# Side-chain replacements in a nanobody against a DUF982 protein

The target is a DUF982 domain-containing protein from Hyphomicrobiales.

Target sequence: MMDNKPFETPVVVELGHVGKYRQIRSAQEAAECLMTVWPLNRGPRHRDALDTCLKVLEGYRSTADARRALIEAARESEVLVPDDRLSDDRLH

Starting nanobody, numbered sequentially along the chain: EVQLVESGGGVVQPGGSLRLSCAASGFTSNLVLMYWYRQAAGIERELIASIFKQGFTDYVDSVKGRFTISRDNSENTMYLQMNSLRAEDTGLYYCASGGLWYEGGRLKSKRYWGQGTLVTVSS

The two are predicted to dock like this:
């Protein structure tokens, strides 16, 4: 309910400490993360993701667009955690 | 209300330099991102540089090493130093900014645009 512009599926990233995962569940959370805690090894995908998230908040783009851009920013900064078996296996 | 006013455009020879300014006025405390865009005739407006929190910047490849974006928070002014100008840099240069605030826990955003300043690089 409090999520602003939720993603259909969260994007999982590893920020700060190895093995410490964060689920990003909305364009609002993505914008906050991209603005405050993103790694220093960022580039054009970080810029694109933040801009896209802001456009989603303005009602101008879809949350799917922001989710896709966030994945590319996470890949660029080498913090993307695939939503595959490794995450599920570790949490058991 | 936030207003953005660009200045510093003009005519310059290839290899020359110009410094553009974007002065922000009004309620400016929530301007988190500032950008420079340019628009050549017949082409969509393109982002060329952005500045996020003083000191962190990003550029498209075509201007890296030639253009420098900076921001003076005490005067709410953003600059674009353009060096080694080329004919393909000719266009209308816009400053833009993203304002952000919270309403009831929801993050809101609004984009503000200047009216543009013309840069002509002619041989």
């Amino acid at each position: 309910m409090m999520d602003n512009k939720p993603f259909e599926t969260p994007v999982v990233v590893e920020l700060g400490h190895v093995g410490k995962y964060r689920q990003i569940r909305s364009a609002q959370e993505a914008a906050e993360c991209l603005m405050t805690v993103w790694p220093l090894n960022r580039g054009p995908r970080h810029r694109d993701a933040l801009d896209t998230c802001l456009k989603v908040l303005e009602g101008y783009r879809s949350t799917a667009d922001a989710r896709r851009a966030l994945i590319e920013a996470a890949r660029e900064s080498e913090v993307l955690v695939p939503d595959d078996r490794l995450s599920d296996d570790r949490l058991h | 209300e936030v207003q953005l006013v660009e200045s510093g455009g003009g005519v310059v020879q290839p290899g020359g330099s110009l410094r553009l300014s974007c002065a922000a006025s009004g309620f400016t405390s929530n301007l988190v991102l500032m950008y420079w865009y340019r628009q050549a005739a017949g082409i969509e407006r393109e982002l060329i540089a952005s500045i996020f929190k003083q000191g962190f910047t990003d550029y498209v490849d075509s201007v890296k090493g030639r253009f420098t974006i900076s921001r003076d928070n005490s005067e709410n002014t953003m600059y674009l130093q353009m060096n080694s100008l080329r004919a393909e840099d000719t266009g209308l240069y816009y400053c833009a900014s993203g304002g952000l605030w919270y309403e009831g826990g929801r993050l809101k955003s609004k984009r503000y645009w200047g009216q543009g300043t013309l840069v002509t690089v002619s041989s």

Every structure here is predicted, and every verdict on binding is computed from those structures rather than measured.

## Leucine 107 to asparagine

Would a mutant changing CDR3 leucine 107 to asparagine outcompete the starting design, our first baseline? No, it is predicted to lose badly. Leu107 rests against target Gln28 and Leu57, while its backbone hydrogen-bonds to target Asn4 and Gln28. With asparagine, no reliable binding pose emerges. A small polar amide probably cannot stand in for that hydrophobic packing.

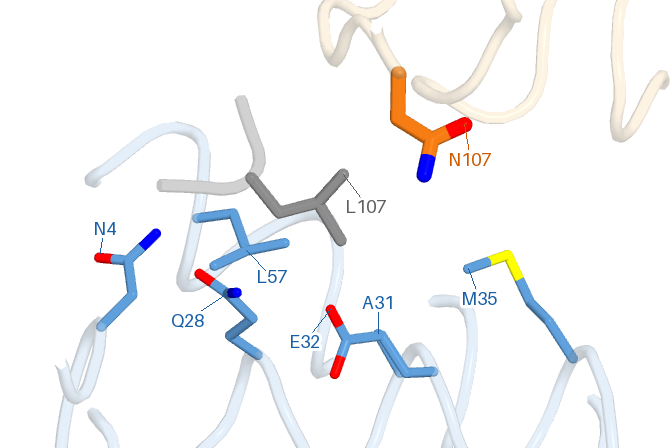
Leucine 107 (gray) to asparagine (orange), overlaid on the baseline pose, with target residues including Gln28 and Leu57 in blue. Only one of the repeated predictions is pictured each time, with dashes for its possible hydrogen bonds; the text follows the consensus of the predictions, so the two can differ.

## Glycine 104 to asparagine

Does changing CDR3 glycine 104 to asparagine tighten binding? No, predicted binding is much weaker. Gly104 only grazes target Met2, yet the mutant cannot be placed with confidence. Contacts do not explain this; perhaps the loop needs a backbone shape that glycine adopts more easily.

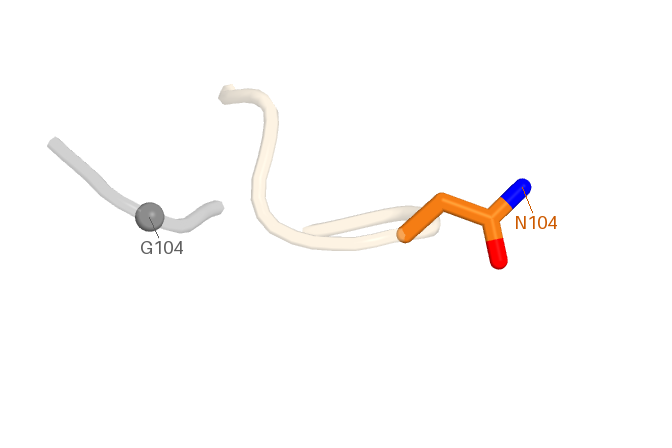
Glycine 104 to asparagine on the baseline pose, with no target residue near enough to draw.

## Glycine 98 to alanine

Does binding survive changing CDR3 glycine 98 to alanine? Yes, and it is predicted to improve greatly. Gly98 has no consistent target contact, and Ala98 just brushes target Leu54. That seems too little to explain the gain, so the methyl group may also steady the base of the loop. This mutant becomes the baseline.

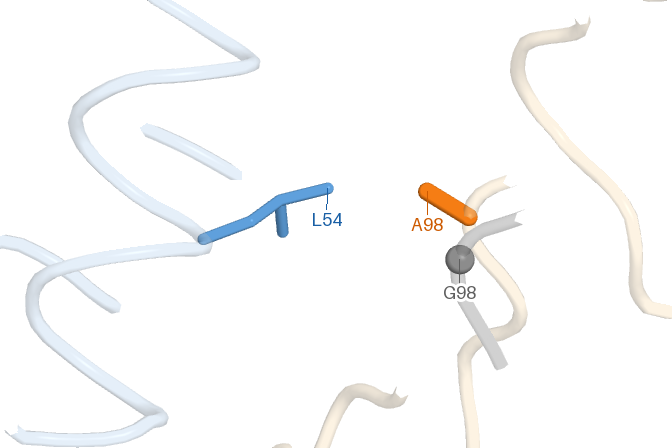
Glycine 98 to alanine, beside target Leu54.

## Leucine 107 to glutamine

Would changing CDR3 leucine 107 to glutamine hurt the binder's grip? Yes, modelled binding weakens sharply. Glutamine still lies against target Gln28, but loses the backbone hydrogen bond to it and the packing with target Leu57. Binder Arg106 also loses its hydrogen bond to target Asn4. This longer amide apparently cannot replace leucine either.

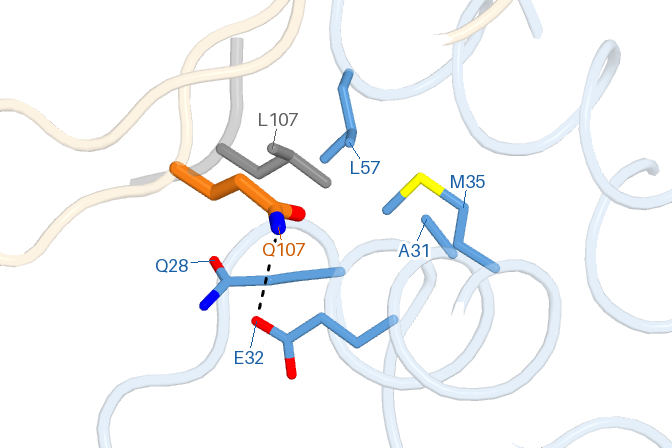
Leucine 107 to glutamine, near target Gln28, Ala31 and Leu57.

## Serine 109 to arginine

Would changing CDR3 serine 109 to arginine beat the baseline? No, the mutant is expected to fall far behind. Ser109 fits against target Leu54 and Glu58 and hydrogen-bonds to the latter. Arginine could in principle pair with that glutamate, but no dependable pose results, suggesting too little room.

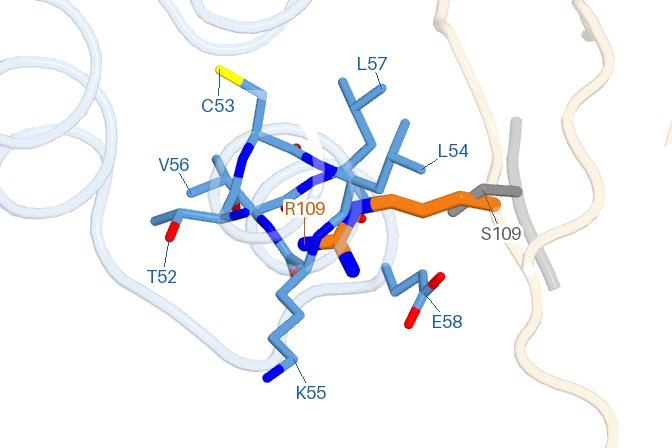
Serine 109 to arginine, superimposed on the baseline pose near target Leu54 and Glu58.

## Arginine 111 to lysine

Does the nanobody bind more tightly after changing CDR3 arginine 111 to lysine? No, far less tightly in the prediction. Arg111 forms salt bridges with target Asp51 and Glu58, and lies against target Lys55 despite their like charges. Lysine retains only a glancing contact with Glu58. Charge alone seems insufficient: arginine's reach and broad guanidinium group probably let it engage both acids.

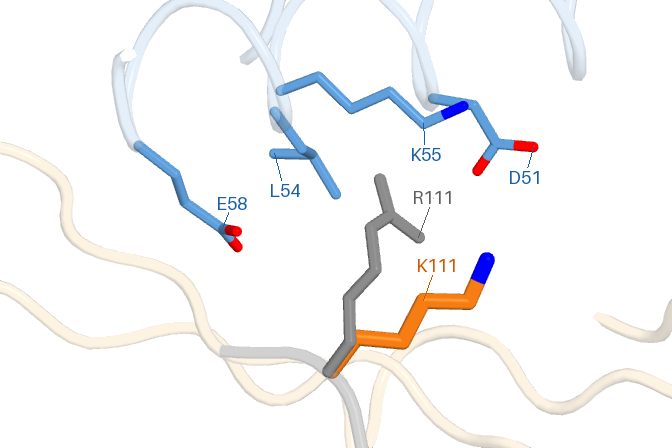
Arginine 111 to lysine, with target Asp51, Lys55 and Glu58.

## Lysine 108 to arginine

Does binding come through a change of CDR3 lysine 108 to arginine intact? Yes, it is predicted to stay about the same. Neither side chain keeps in contact with the target, which probably explains the tolerance. The baseline retains Lys108.

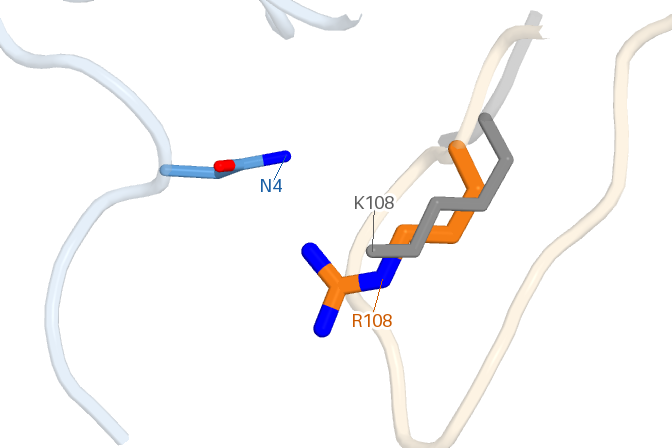
Lysine 108 to arginine, with target Asn4.

## Serine 109 to lysine

Would changing CDR3 serine 109 to lysine loosen the grip? Yes, severely, according to the prediction. Serine's fit against target Leu54 and hydrogen bond to target Glu58 give way to an uncertain pose. Lysine is slimmer than arginine, but presumably still too long.

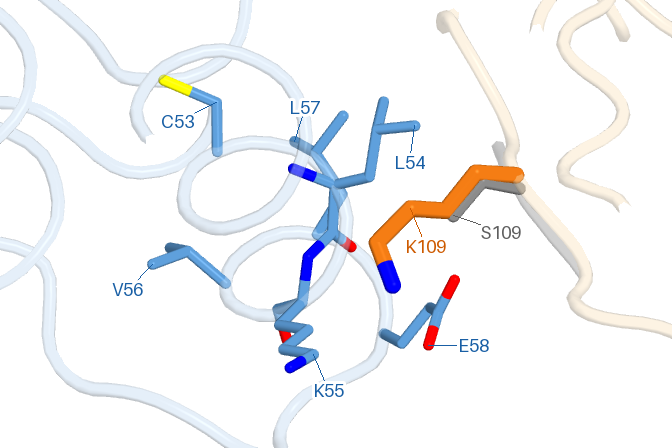
Serine 109 to lysine, laid onto the baseline pose by target Leu54 and Glu58.

## Leucine 107 to valine

Would changing CDR3 leucine 107 to valine make a stronger competitor? No, a much weaker one is predicted. Leucine spans target Gln28 and Leu57, whereas the valine mutant finds no convincing pose. Being hydrophobic is apparently not enough; valine is shorter, branches nearer the backbone and may fail to reach.

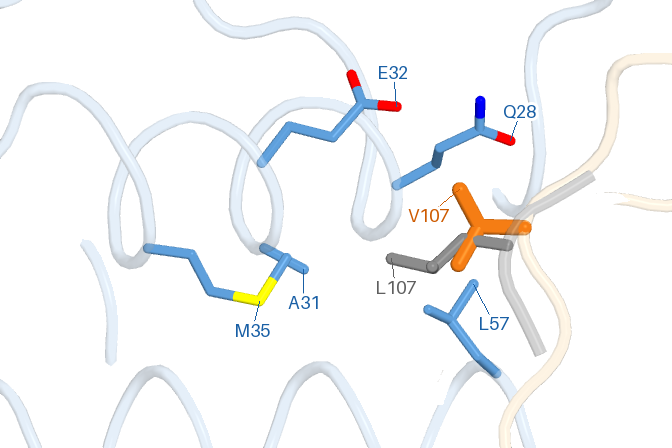
Leucine 107 to valine, with target Gln28, Met35 and Leu57.

## Phenylalanine 52 to leucine

Does changing CDR2 phenylalanine 52 to leucine give tighter binding? Yes, computed binding is tighter. Phe52 presses against target His46 and Leu50, while leucine only skims these and target Arg42. Elsewhere, binder Arg111 gains packing against target Glu58. Lighter local contact does not itself explain the gain, but removing the ring may let the interface settle better. Leu52 joins Ala98 in the baseline.

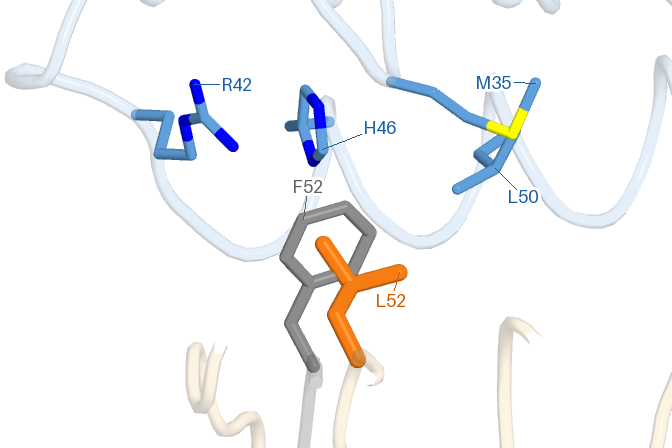
Phenylalanine 52 to leucine, near target Arg42, His46 and Leu50.

## Lysine 110 to arginine

Does binding withstand changing CDR3 lysine 110 to arginine? Yes, the prediction is essentially unchanged. Either residue makes only faint contact with target Glu58, so the guanidinium seems to add nothing useful. Lys110 stays.

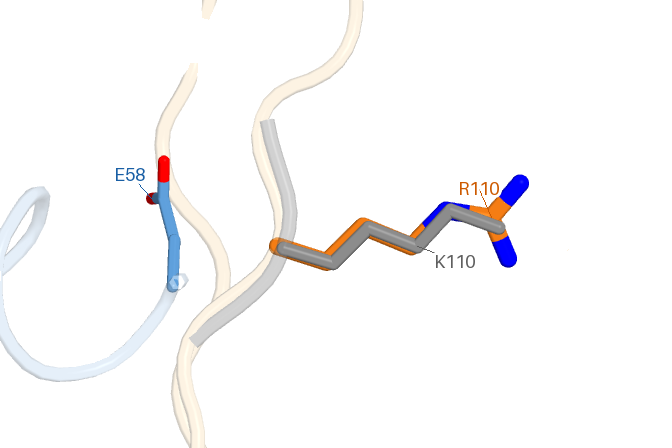
Lysine 110 to arginine, beside target Glu58.

## Arginine 106 to asparagine

Would changing CDR3 arginine 106 to asparagine hurt the hold on the target? No, binding is expected to hold steady. Arginine packs against and hydrogen-bonds to target Asn4; asparagine leans on target Asp3 instead. These contacts near the target's N-terminus appear interchangeable, and the baseline keeps Arg106.

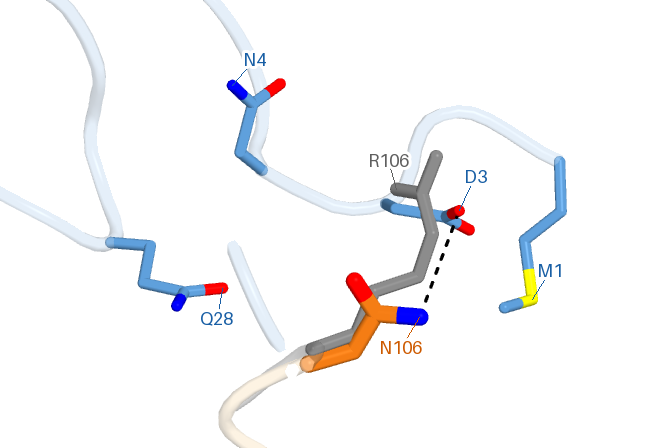
Arginine 106 to asparagine, with target Asp3 and Asn4.

## Serine 109 to tyrosine

Would a mutant taking CDR3 serine 109 to tyrosine outcompete the baseline? No, it is predicted to lose by a wide margin. Serine sits against target Glu58 and hydrogen-bonds to it, while tyrosine yields no trustworthy pose. Tyrosine also has a hydroxyl, but carries it on a ring that is probably too bulky here.

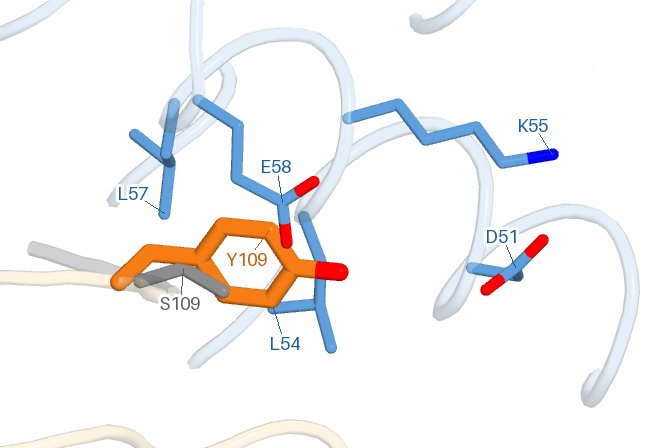
Serine 109 to tyrosine, overlaid on the baseline pose near target Leu54 and Glu58.

## Leucine 100 to valine

Is binding tighter after changing CDR3 leucine 100 to valine? Yes, modelled binding improves. Leucine contacts target Met35 and Leu54, and valine keeps only Leu54. Losing a contact does not explain an improvement, though a compact branched residue may fit or stiffen the loop better. Val100 is carried into the baseline.

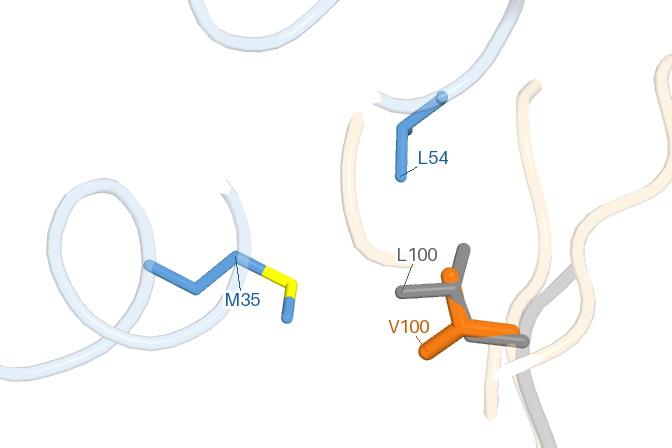
Leucine 100 to valine, with target Met35 and Leu54.

## Leucine 107 to asparagine, with Val100 present

Does binding in this updated baseline survive changing leucine 107 to asparagine? No, it is predicted to weaken drastically. Leu107 still meets target Gln28 and Leu57, with backbone hydrogen bonds to target Asn4 and Gln28, and asparagine again leaves the pose unresolved. The accumulated replacements do not seem to relieve the dependence on this CDR3 leucine.

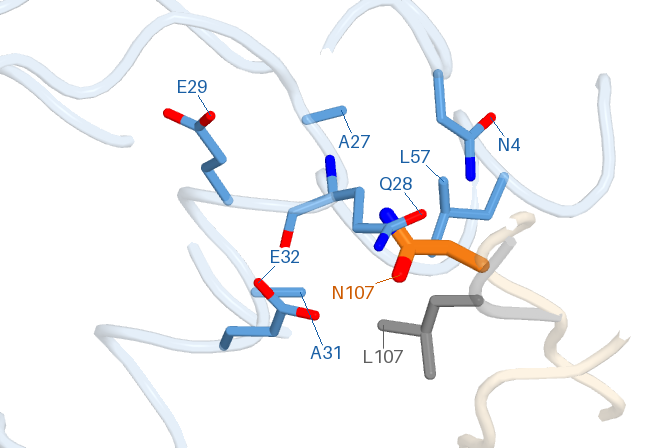
Leucine 107 to asparagine on the baseline pose, among target Asn4, Gln28 and Leu57.

## Lysine 110 to arginine, with Val100 present

Would changing CDR3 lysine 110 to arginine harm the grip now? No, predicted binding stays level. Both residues merely graze target Glu58. Binder Phe56 picks up packing against target Leu40, without evident benefit, so the baseline is unchanged.

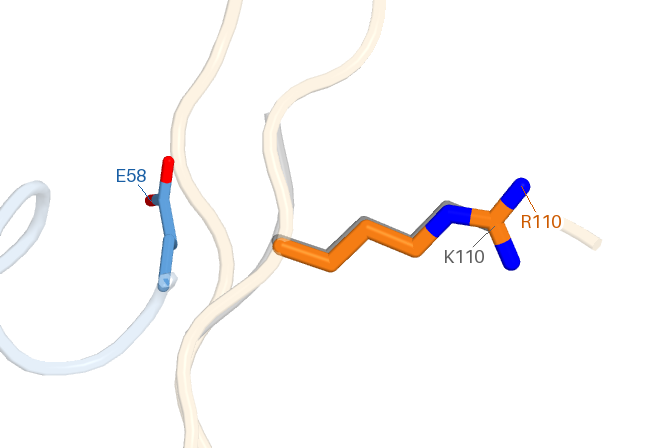
Lysine 110 to arginine, near target Glu58.

## Arginine 106 to glutamine

Would changing CDR3 arginine 106 to glutamine outdo the baseline? Plausibly not; the predictions look evenly matched. Both side chains rest on target Asn4. Together with the asparagine result, this suggests that positive charge is dispensable here. Arg106 remains.

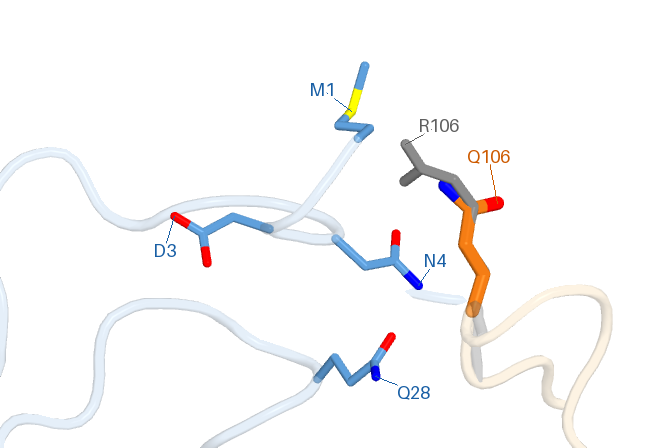
Arginine 106 to glutamine, with target Asp3, Asn4 and Gln28.

## Arginine 111 to glutamate

Does changing CDR3 arginine 111 to glutamate make the nanobody bind more tightly? No, less tightly, by prediction. Glutamate gains a salt bridge to target Lys55 and a backbone hydrogen bond to target Glu58, but gives up arginine's bridges to target Asp51 and Glu58 and puts negative charge beside Asp51.

Binder Ser109 also lets go of Glu58 and bonds to the backbone of target Leu54, while binder Phe56 gains contact with target Gly43. Pairing with the target's acids seems worth more than pairing with its lysine, and Arg111 stays.

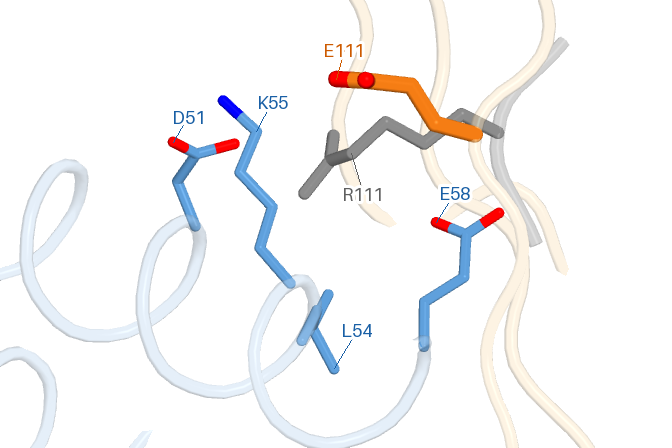
Arginine 111 to glutamate, with target Asp51, Lys55 and Glu58.

## The design with Leu52, Ala98 and Val100

Which design ranks highest? It combines glycine 98 to alanine, phenylalanine 52 to leucine and leucine 100 to valine. Its interface is modelled with confidence, and its predicted binding is far better than the start's.

Final sequence: EVQLVESGGGVVQPGGSLRLSCAASGFTSNLVLMYWYRQAAGIERELIASILKQGFTDYVDSVKGRFTISRDNSENTMYLQMNSLRAEDTGLYYCASAGVWYEGGRLKSKRYWGQGTLVTVSS

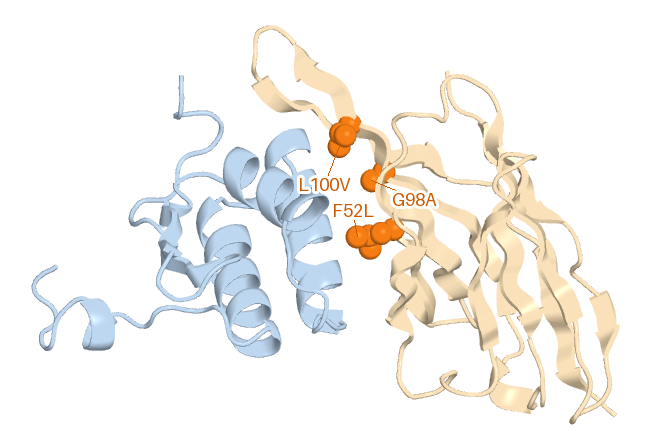
The final complex, with the target pale blue, the binder pale orange and side chains that differ from the start as orange spheres.

So what does this target want from a binder? The predictions favor a CDR3 closely fitted to its helices. That means a hydrophobic leucine at binder position 107 reaching target Gln28 and Leu57, a small serine at 109 hydrogen-bonding to target Glu58, and an arginine at 111 bridging target Asp51 and Glu58. Binder Tyr35, Asp58 and Tyr102 add polar contacts with target Asp51, Arg47 and Glu32 respectively, though no mutant tests them.

Elsewhere on the binder, the predictions prefer alanine to glycine at 98 and the smaller hydrophobic residues, leucine at 52 and valine at 100. Positions 106, 108 and 110 tolerate the replacements tried without gaining from them. The predictions argue against amides or a shorter side chain at 107, bulk at 109, lysine or glutamate at 111, and asparagine in place of Gly104.